The starting design was a 74-residue minibinder directed at dihydrofolate reductase from Salinivirgaceae. All structures and binding effects described here are model predictions, and experiments might show something different.

Target sequence: MKQKAEIAMIVAADQADGIGEDNNLPWHISADLKRFKALTTGHTIVMGRKTWESLPKKPLPNRKNVVLTRNSNFNAAGATVIHDPEELQNIAKNHDKIFIIGGAEIYRIFYPKARYLYLTRIKDRFECDTYLDFYNPKHWQTTYESNTLTDEKTNMEYQFINLKKKP

Starting binder sequence: MSPRERVVDRLVRRLQRKMFPLIERDGERPTERLAERAKEAIREAGERLGLSARQTRKFQYRIENLFSMYVFIQ

Predicted complex (target, then binder):
């Protein structure tokens, strides 16, 4: 019997659960990008087409890149393209952690199955057009919570919060 | 998006397009200098068009995020 890989979401959200505007982040936090690399390196990452197309260099190295899209003609050199979320378990190896890295539709698809949530809380509110509107804090137990941190370049305040799905 | 913000949005997209091919060719340090020049151009455009500092910084973050993704999430 094959053991299932565990699904983790990794996401930064403002105080209103906003995650983007016009397919862009309205903030910049260099420590969040470093945390992203540290958590995801050596693992499988899953993203939508728009997130894949936004990468300045692709595939992201030292990670298995997976793109989930309904477009059957989509070609992503360096990535595995899938069209059904269920295909993911055939791709990820046993005991692997699978990181869902966006965008909003991909987060929504995998949220019910996610075991872990690596949240960066931005301590401000921005004009967003995209939200984690399915996120319910009652589903999650905090396992780690940093102090409030400040980005040196932008003076933006943020906090790293790791969560695990409640039984 | 307001008409004034749309003008700055088009500038930012053009700057990002110029940055993509230079990122791989020129390495990190020259690309950092290009990002700083792009952010200054955005600051100047925002000032000329009467955008708030907060609105202008939002556009500058798009440049910074592109550069940082190149450097940090590889």
């Amino acid at each position: 019997m094959k053991q299932k890989a565990e699904i983790a979401m990794i996401v930064a959200a403002d105080q209103a659960d906003g995650i983007g505007e016009d397919n862009n982040l309205p903030w910049h936090i260099s420590a969040d990008l470093k945390r992203f690399k540290a958590l995801t390196t050596g693992h499988t990452i899953v993203m939508g087409r728009k997130t894949w197309e936004s990468l300045p260099k692709k595939p992201l190295p030292n990670r298995k890149n997976v793109v989930l899209t309904r477009n059957s003609n989509f070609n992503a050199a360096g990535a595995t393209v899938i069209h059904d979320p269920e295909e993911l378990q055939n791709i990820a190896k046993n005991h692997d952690k699978i990181f869902i890295i966006g965008g909003a539709e991909i987060y929504r698809i995998f949220y019910p199955k996610a075991r872990y949530l690596y949240l960066t809380r931005i301590k401000d509110r921005f004009e967003c057009d995209t939200y984690l509107d399915f996120y319910n804090p009652k589903h999650w137990q905090t396992t780690y919570e940093s102090n409030t941190l400040t980005d040196e370049k932008t003076n933006m305040e943020y906090q790293f919060i790791n969560l695990k799905k409640k039984p | 998006m307001s008409p004034r913000e749309r003008v700055v949005d088009r500038l930012v997209r053009r700057l990002q397009r110029k940055m993509f091919p230079l990122i791989e060719r020129d390495g990190e340090r020259p690309t950092e200098r290009l990002a700083e020049r792009a952010k200054e151009a955005i600051r100047e455009a925002g000032e000329r068009l009467g955008l708030s500092a907060r609105q202008t910084r939002k556009f500058q973050y798009r440049i910074e995020n592109l550069f940082s993704m190149y450097v940090f999430i590889q």

The binder engaged mainly through its third helix. Its Tyr61 lay against target Pro26, Trp27, His28, Thr154 and Met156, and its Asn65 hydrogen-bonded to His28 and the Trp27 backbone. Binder Phe20, Leu66 and Met69 gathered around target Pro56, while Ile73 met the hydrophobic Leu33, Phe36 and Leu60. Salt bridges joined binder Arg13, Arg54, Lys58 and Glu64 to target Asp22, Asp124, Glu21 and Lys153, respectively. Each round changed binder residues in the incumbent, the best design so far, and was judged against it.

## Round 1

Glu64→Leu replaced a third-helix residue that touched target His28 and paired with Lys153. Predicted affinity rose sharply, and the variant became the incumbent. Leu64 kept the His28 contact without the salt bridge. Elsewhere, binder Tyr70 reached target Pro56, and binder Ser68 lost its hydrogen bond to His28. A nonpolar side chain probably suited the histidine ring better than a carboxylate, which is costly to strip of water.

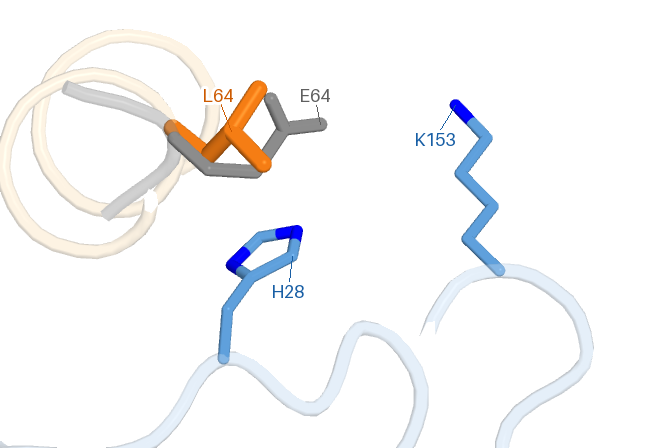
Glu64→Leu beside target His28 and Lys153, with the old side chain gray, the new one orange and target residues blue. In every panel, a dashed line is a polar contact in that particular model; the text follows the consensus of the predictions, so the two can differ.

## Round 2

Phe72→His + Ile73→Met altered the end of the third helix, where Phe72 touched target Leu33, Lys34 and Lys37, and Ile73 touched Phe36, Leu60 and the binder-facing Arg63. Predicted affinity rose, and both changes were kept. His72 retained only Lys34, while Met73 added Leu33 to its predecessor's contacts. Flexible methionine may have fitted this hydrophobic patch better, although the two changes were not separated here.

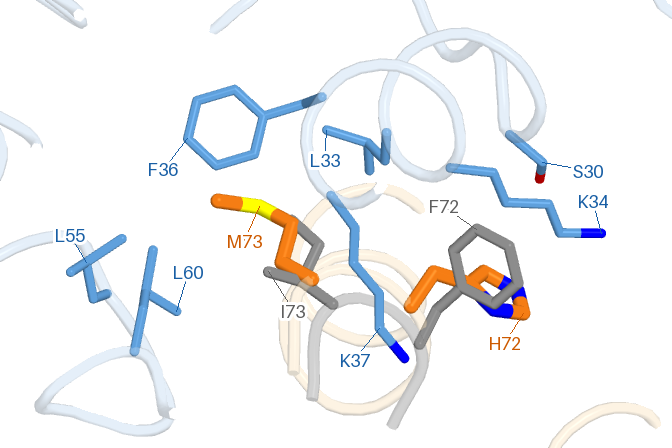
Phe72→His + Ile73→Met near target Leu33, Lys34, Phe36 and Leu60.

## Round 3

Phe20→Arg + Ala35→Val + Leu66→Phe spanned all three helices. Phe20 and Leu66 had rested on target Pro56, and Ala35 had no steady target contact. Predicted affinity fell. Both contacting positions still touched Pro56, and Arg20 hydrogen-bonded to the backbone of target Leu55 and Pro56. Its proximity to target Lys58 and the loss of two salt bridges elsewhere were possible costs, but no single change could be blamed.

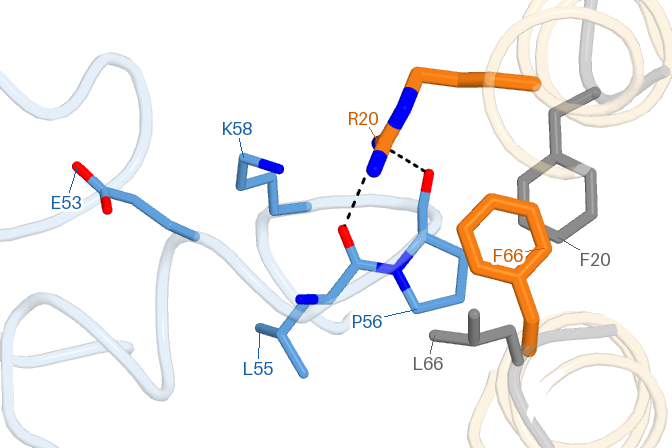
Phe20→Arg and Leu66→Phe near target Leu55, Pro56 and Lys58, with the old binder laid onto the new pose.

## Round 4

Phe20→Arg + Leu34→Tyr + Ala41→Glu again replaced the ring on target Pro56, now alongside two second-helix residues lacking steady target contacts. This combination raised predicted affinity and became the incumbent. Arg20 hydrogen-bonded to the backbone of target Ser54 and Leu55, while Tyr34 and Glu41 stayed off the interface. Arginine suits exposed backbone carbonyls, but it also neighbored Lys58 and lost the same two salt bridges as in round 3, so the accompanying changes may have mattered.

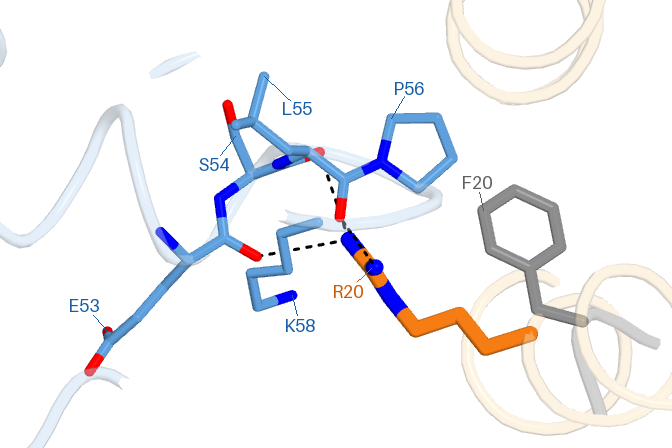
Phe20→Arg near target Ser54, Leu55, Pro56 and Lys58, with the old binder laid onto the new pose.

## Round 5

In Leu66→Phe + Gln74→Asn, the leucine had touched target Pro56, and the terminal glutamine had touched Lys57, Pro61 and Arg63. Predicted affinity held level, so the incumbent stayed. Phe66 remained on Pro56, and Asn74 traded a backbone hydrogen bond with Arg63 for one with Lys37. The new residues apparently did much the same work as the old.

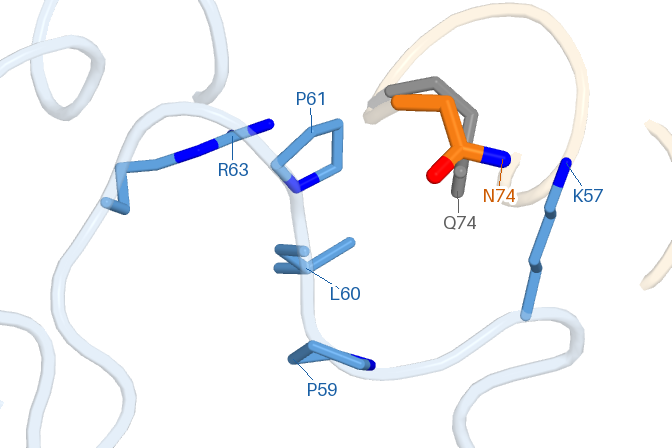
Gln74→Asn near target Lys57, Pro61 and Arg63.

## Round 6

Lys58→His + Ser68→Leu + His72→Glu replaced a salt bridge to target Glu21, a hydrogen bond to His28 (present again in the incumbent), and a ring against Ser30, Leu33 and Lys34. Predicted affinity fell steeply. His58 moved to target Phe126, Leu68 lay against His28, Ser30 and Leu33, and Glu72 hydrogen-bonded to Ser30. The new contacts plausibly failed to repay the lost charge pair or the added bulk at position 68.

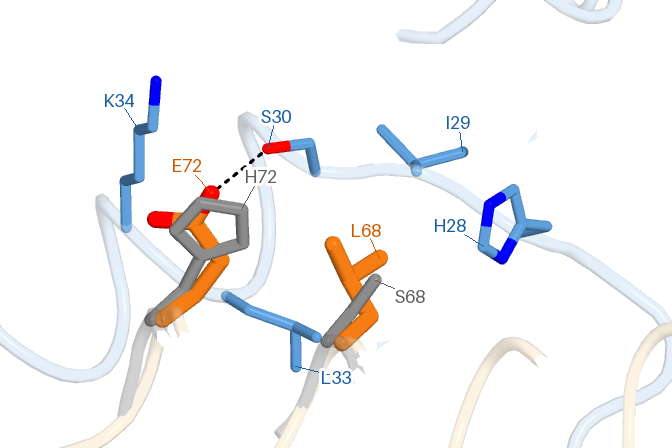
Ser68→Leu and His72→Glu near target His28, Ser30, Leu33 and Lys34.

## Round 7

Gln74→Asn alone shortened the residue contacting target Lys57, Pro61 and Arg63. Predicted affinity was essentially unchanged, and the change was not kept. Asn74 retained Pro61, and its backbone bonded to Lys37. With round 5, this suggested that both Asn74 and Phe66 were roughly neutral.

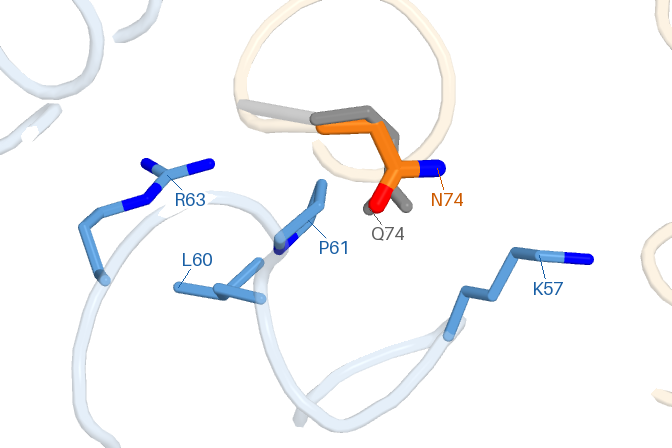
Gln74→Asn beside target Lys57, Leu60, Pro61 and Arg63.

## Round 8

Ala35→Val + Leu66→Phe enlarged a second-helix residue off the interface and a third-helix residue on target Pro56. The pair lowered predicted affinity. Phe66 still touched Pro56, and Val35 made no steady target contact. Since Phe66 had been tolerated in round 5, suspicion fell on Val35, also present in round 3, whose branched side chain may have disturbed the binder's helices.

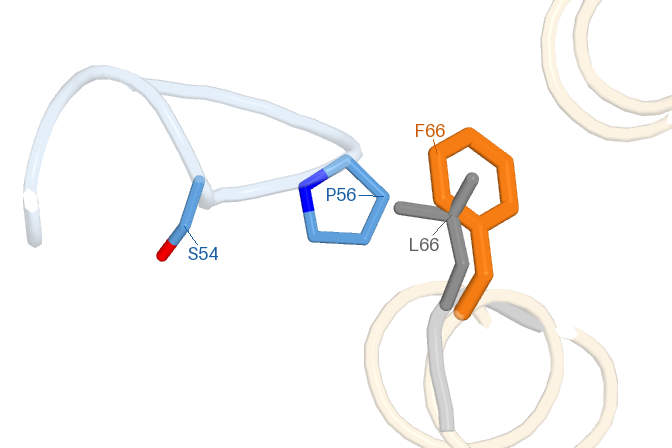
Leu66→Phe near target Ser54 and Pro56.

## Round 9

Tyr61→Gln + Arg62→Ile + Gln74→Glu replaced residues touching, respectively, target Pro26, Trp27, His28 and Thr154; Asn24; and Lys57, Pro61 and Arg63. A large fall in predicted affinity followed. The variant could not be placed reliably on the target, so its contacts were unknown. Losing the broad tyrosine ring was a plausible cause, though not an isolated one.

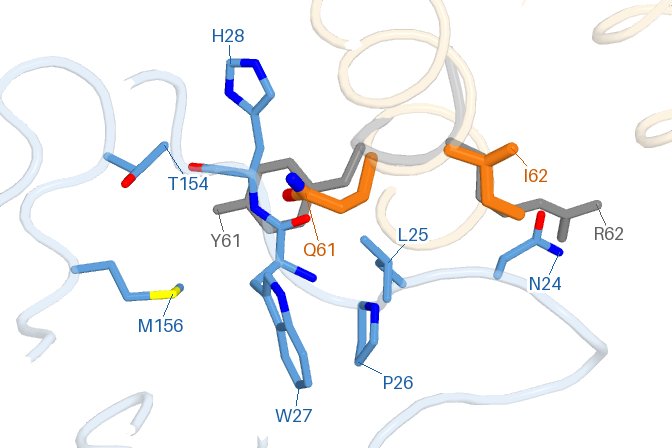
Tyr61→Gln and Arg62→Ile near target Asn24, Pro26, Trp27 and His28.

## Round 10

Leu66→Phe + Ser68→Gly changed the residues facing target Pro56 and hydrogen-bonding to His28. Predicted affinity dropped sharply. Phe66 stayed on Pro56, Gly68 only grazed Leu33, and binder Arg13 and Arg54 lost their salt bridges. Glycine was the likelier culprit, since it both removed the hydroxyl and tends to destabilize helices.

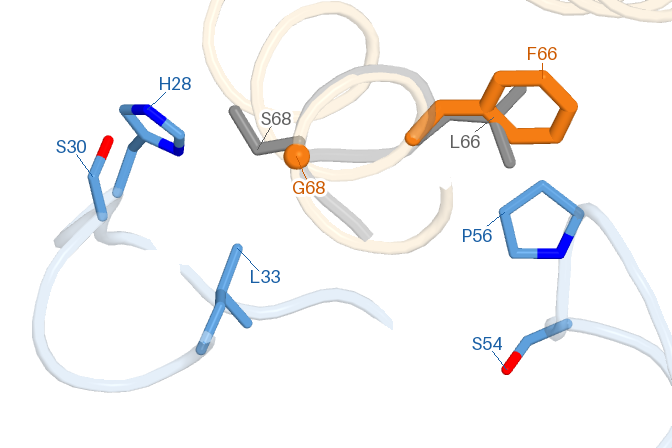
Leu66→Phe + Ser68→Gly near target His28, Leu33 and Pro56.

## Round 11

Arg54→Phe + Asn65→Trp + Leu66→Ala altered three third-helix residues. Arg54 had bonded to target Asp124 and the Arg125 backbone, Asn65 to the Trp27 backbone, and Leu66 had touched Pro56. Predicted affinity declined. The binder shifted, placing Phe54 on target Pro26 and Trp65 against Asn23, Ser54, Leu55 and Pro56, which Ala66 also touched. Aromatic packing apparently did not replace the polar anchors.

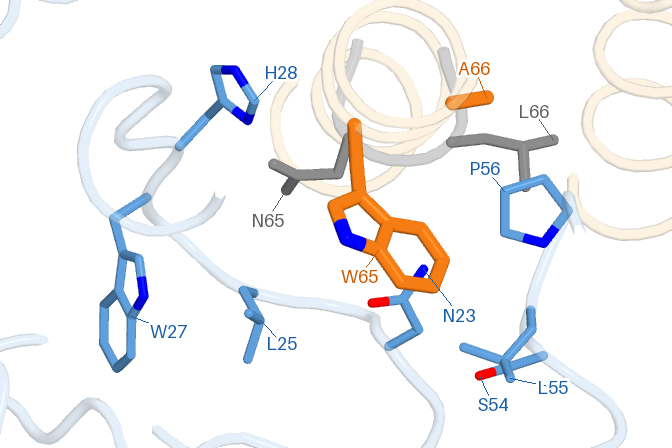
Asn65→Trp and Leu66→Ala near target Asn23, Trp27, Leu55 and Pro56.

## Round 12

Glu24→Ile + Met73→Ile changed a first-helix residue without steady target contact and reverted the methionine on target Leu33, Phe36 and Leu60. Predicted affinity fell. Ile24 brushed target Lys57, Ile73 kept the same partners, and binder His72 lost Ser30. The contacts explained little, though the result was consistent with a preference for methionine.

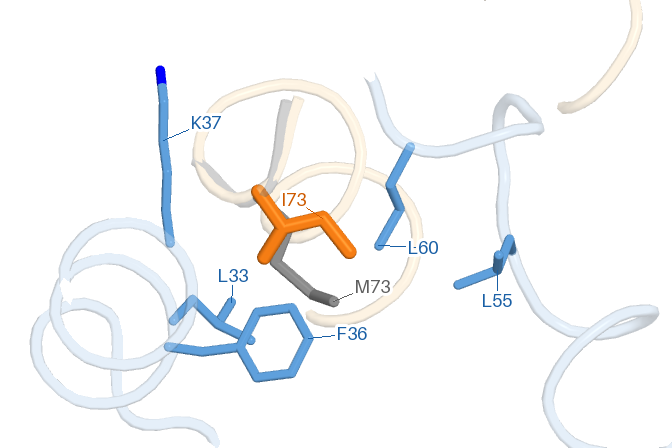
Met73→Ile near target Leu33, Phe36 and Leu60.

## Round 13

Ser52→Thr added a methyl group to a loop residue with no steady target contact. Predicted affinity stayed about the same, and the incumbent was retained. Thr52 also remained clear of the target, which probably explained the indifference.

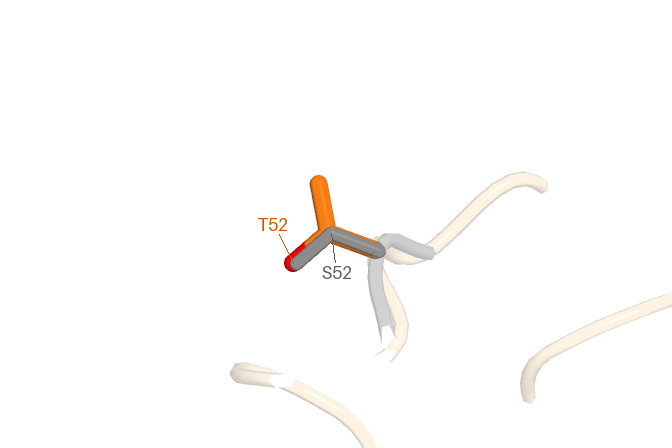
Ser52→Thr, with no target residue close enough to be drawn.

## Round 14

Leu64→Tyr + Asn65→Phe replaced two residues on target His28, the second also bonded to the Trp27 backbone. Predicted affinity fell substantially. Tyr64 kept His28 and hydrogen-bonded to Lys153, while Phe65 turned toward Leu33 and Pro56. As in round 11, an aromatic residue at position 65 forfeited the Trp27 bond, a likely contributor.

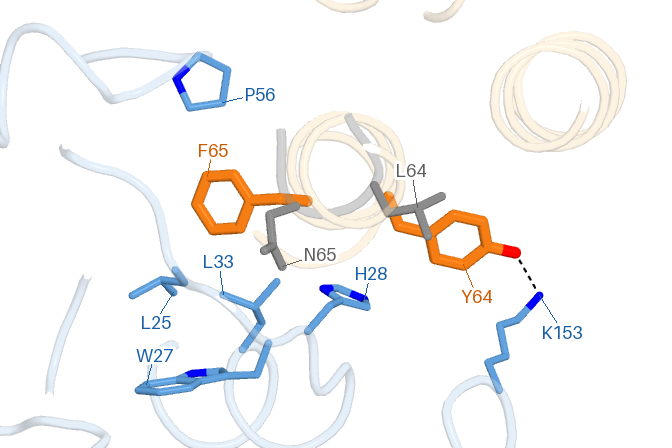
Leu64→Tyr + Asn65→Phe near target Trp27, His28, Pro56 and Lys153.

## Round 15

Met69→Tyr replaced a third-helix side chain spanning target Leu33, Leu55 and Pro56. The single change reduced predicted affinity. Tyr69 gained Leu60 and a hydrogen bond to the Lys57 backbone but left Leu33, and binder Arg20 lost its bond to Leu55. A rigid ring probably fitted this space less well than a flexible chain.

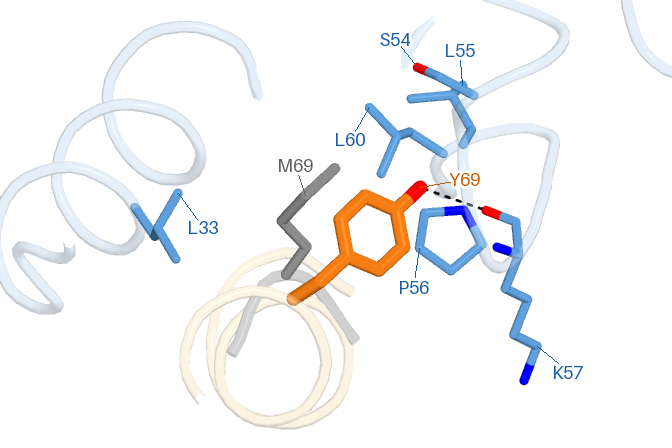
Met69→Tyr among target Leu33, Leu55, Pro56, Lys57 and Leu60.

## Round 16

Glu24→Ala + Leu64→Ile + Met69→Phe changed a residue off the interface, the leucine on target His28, and the methionine on Leu33, Leu55 and Pro56. Predicted affinity went down. Ala24 made no steady contact, Ile64 kept His28, and Phe69 retained only Pro56. The narrower packing echoed round 15, although the other changes may have contributed.

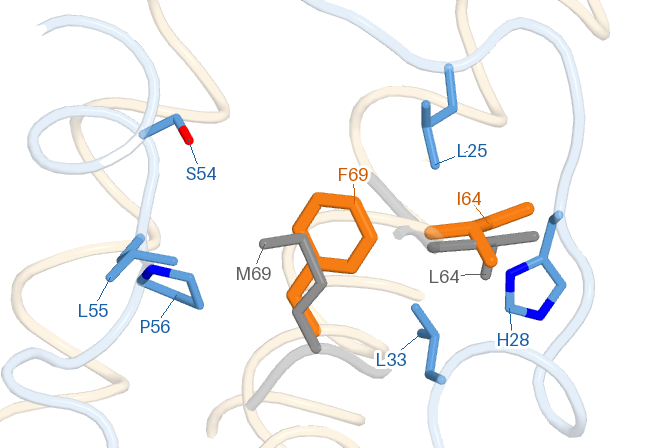
Leu64→Ile and Met69→Phe near target His28, Leu33, Leu55 and Pro56.

## Round 17

Arg33→Ala trimmed a second-helix residue that had no steady target contact. Predicted affinity scarcely moved, and the change was dropped. Ala33 likewise lay off the interface, suggesting that this side chain mattered little.

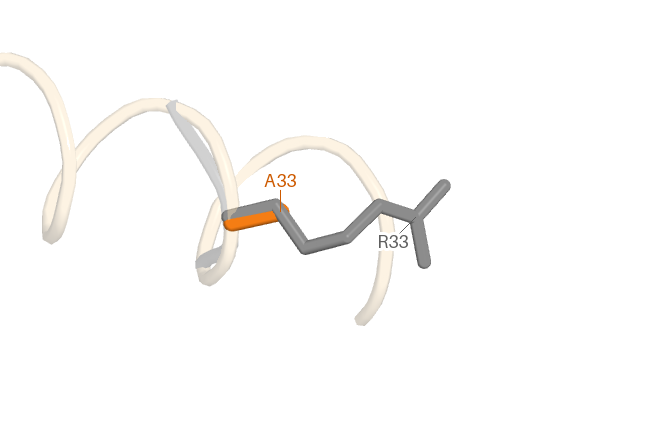
Arg33→Ala, with no target residue near enough to be shown.

## Final design and target preferences

The best design was the incumbent from round 4, carrying Phe20→Arg + Leu34→Tyr + Ala41→Glu + Glu64→Leu + Phe72→His + Ile73→Met. Its interface was modelled confidently, and its predicted affinity was far above that of the starting design.

Final binder sequence: MSPRERVVDRLVRRLQRKMRPLIERDGERPTERYAERAKEEIREAGERLGLSARQTRKFQYRILNLFSMYVHMQ

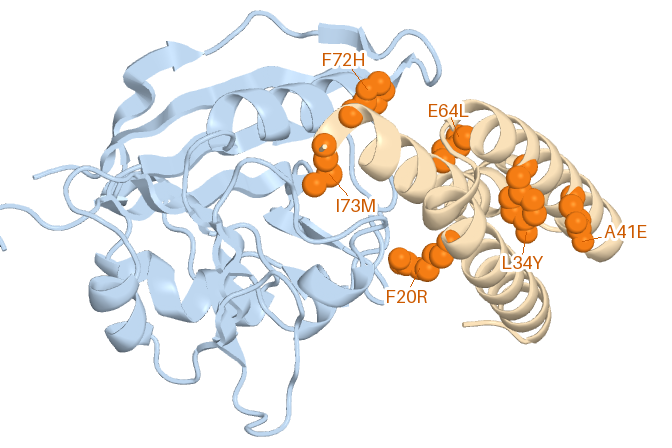
The final complex, with the target pale blue, the binder pale orange and side chains that differ from the start as orange spheres.

The predictions favored a third helix combining nonpolar packing with a few polar anchors. The clearest preferences, each tested alone, were leucine over glutamate at binder position 64, against target His28, and methionine over tyrosine at 69, across Leu33, Leu55 and Pro56. Combined changes supported Met73 on the target's Leu33, Phe36 and Leu60 patch, the Tyr61 ring on Pro26 through His28, a small polar Asn65 at the Trp27 backbone, and Ser68 beside His28. They also favored keeping positive charges at binder 54 and 58, opposite target Asp124 and Glu21, and accommodated Arg20 and His72.

Binder positions 33, 52, 66 and 74 tolerated the alternatives noted in the level rounds. The predictions argued against aromatic rings at 65 or 69, glycine at 68 and probably valine at 35, and new contacts generally failed to compensate when an existing anchor was lost.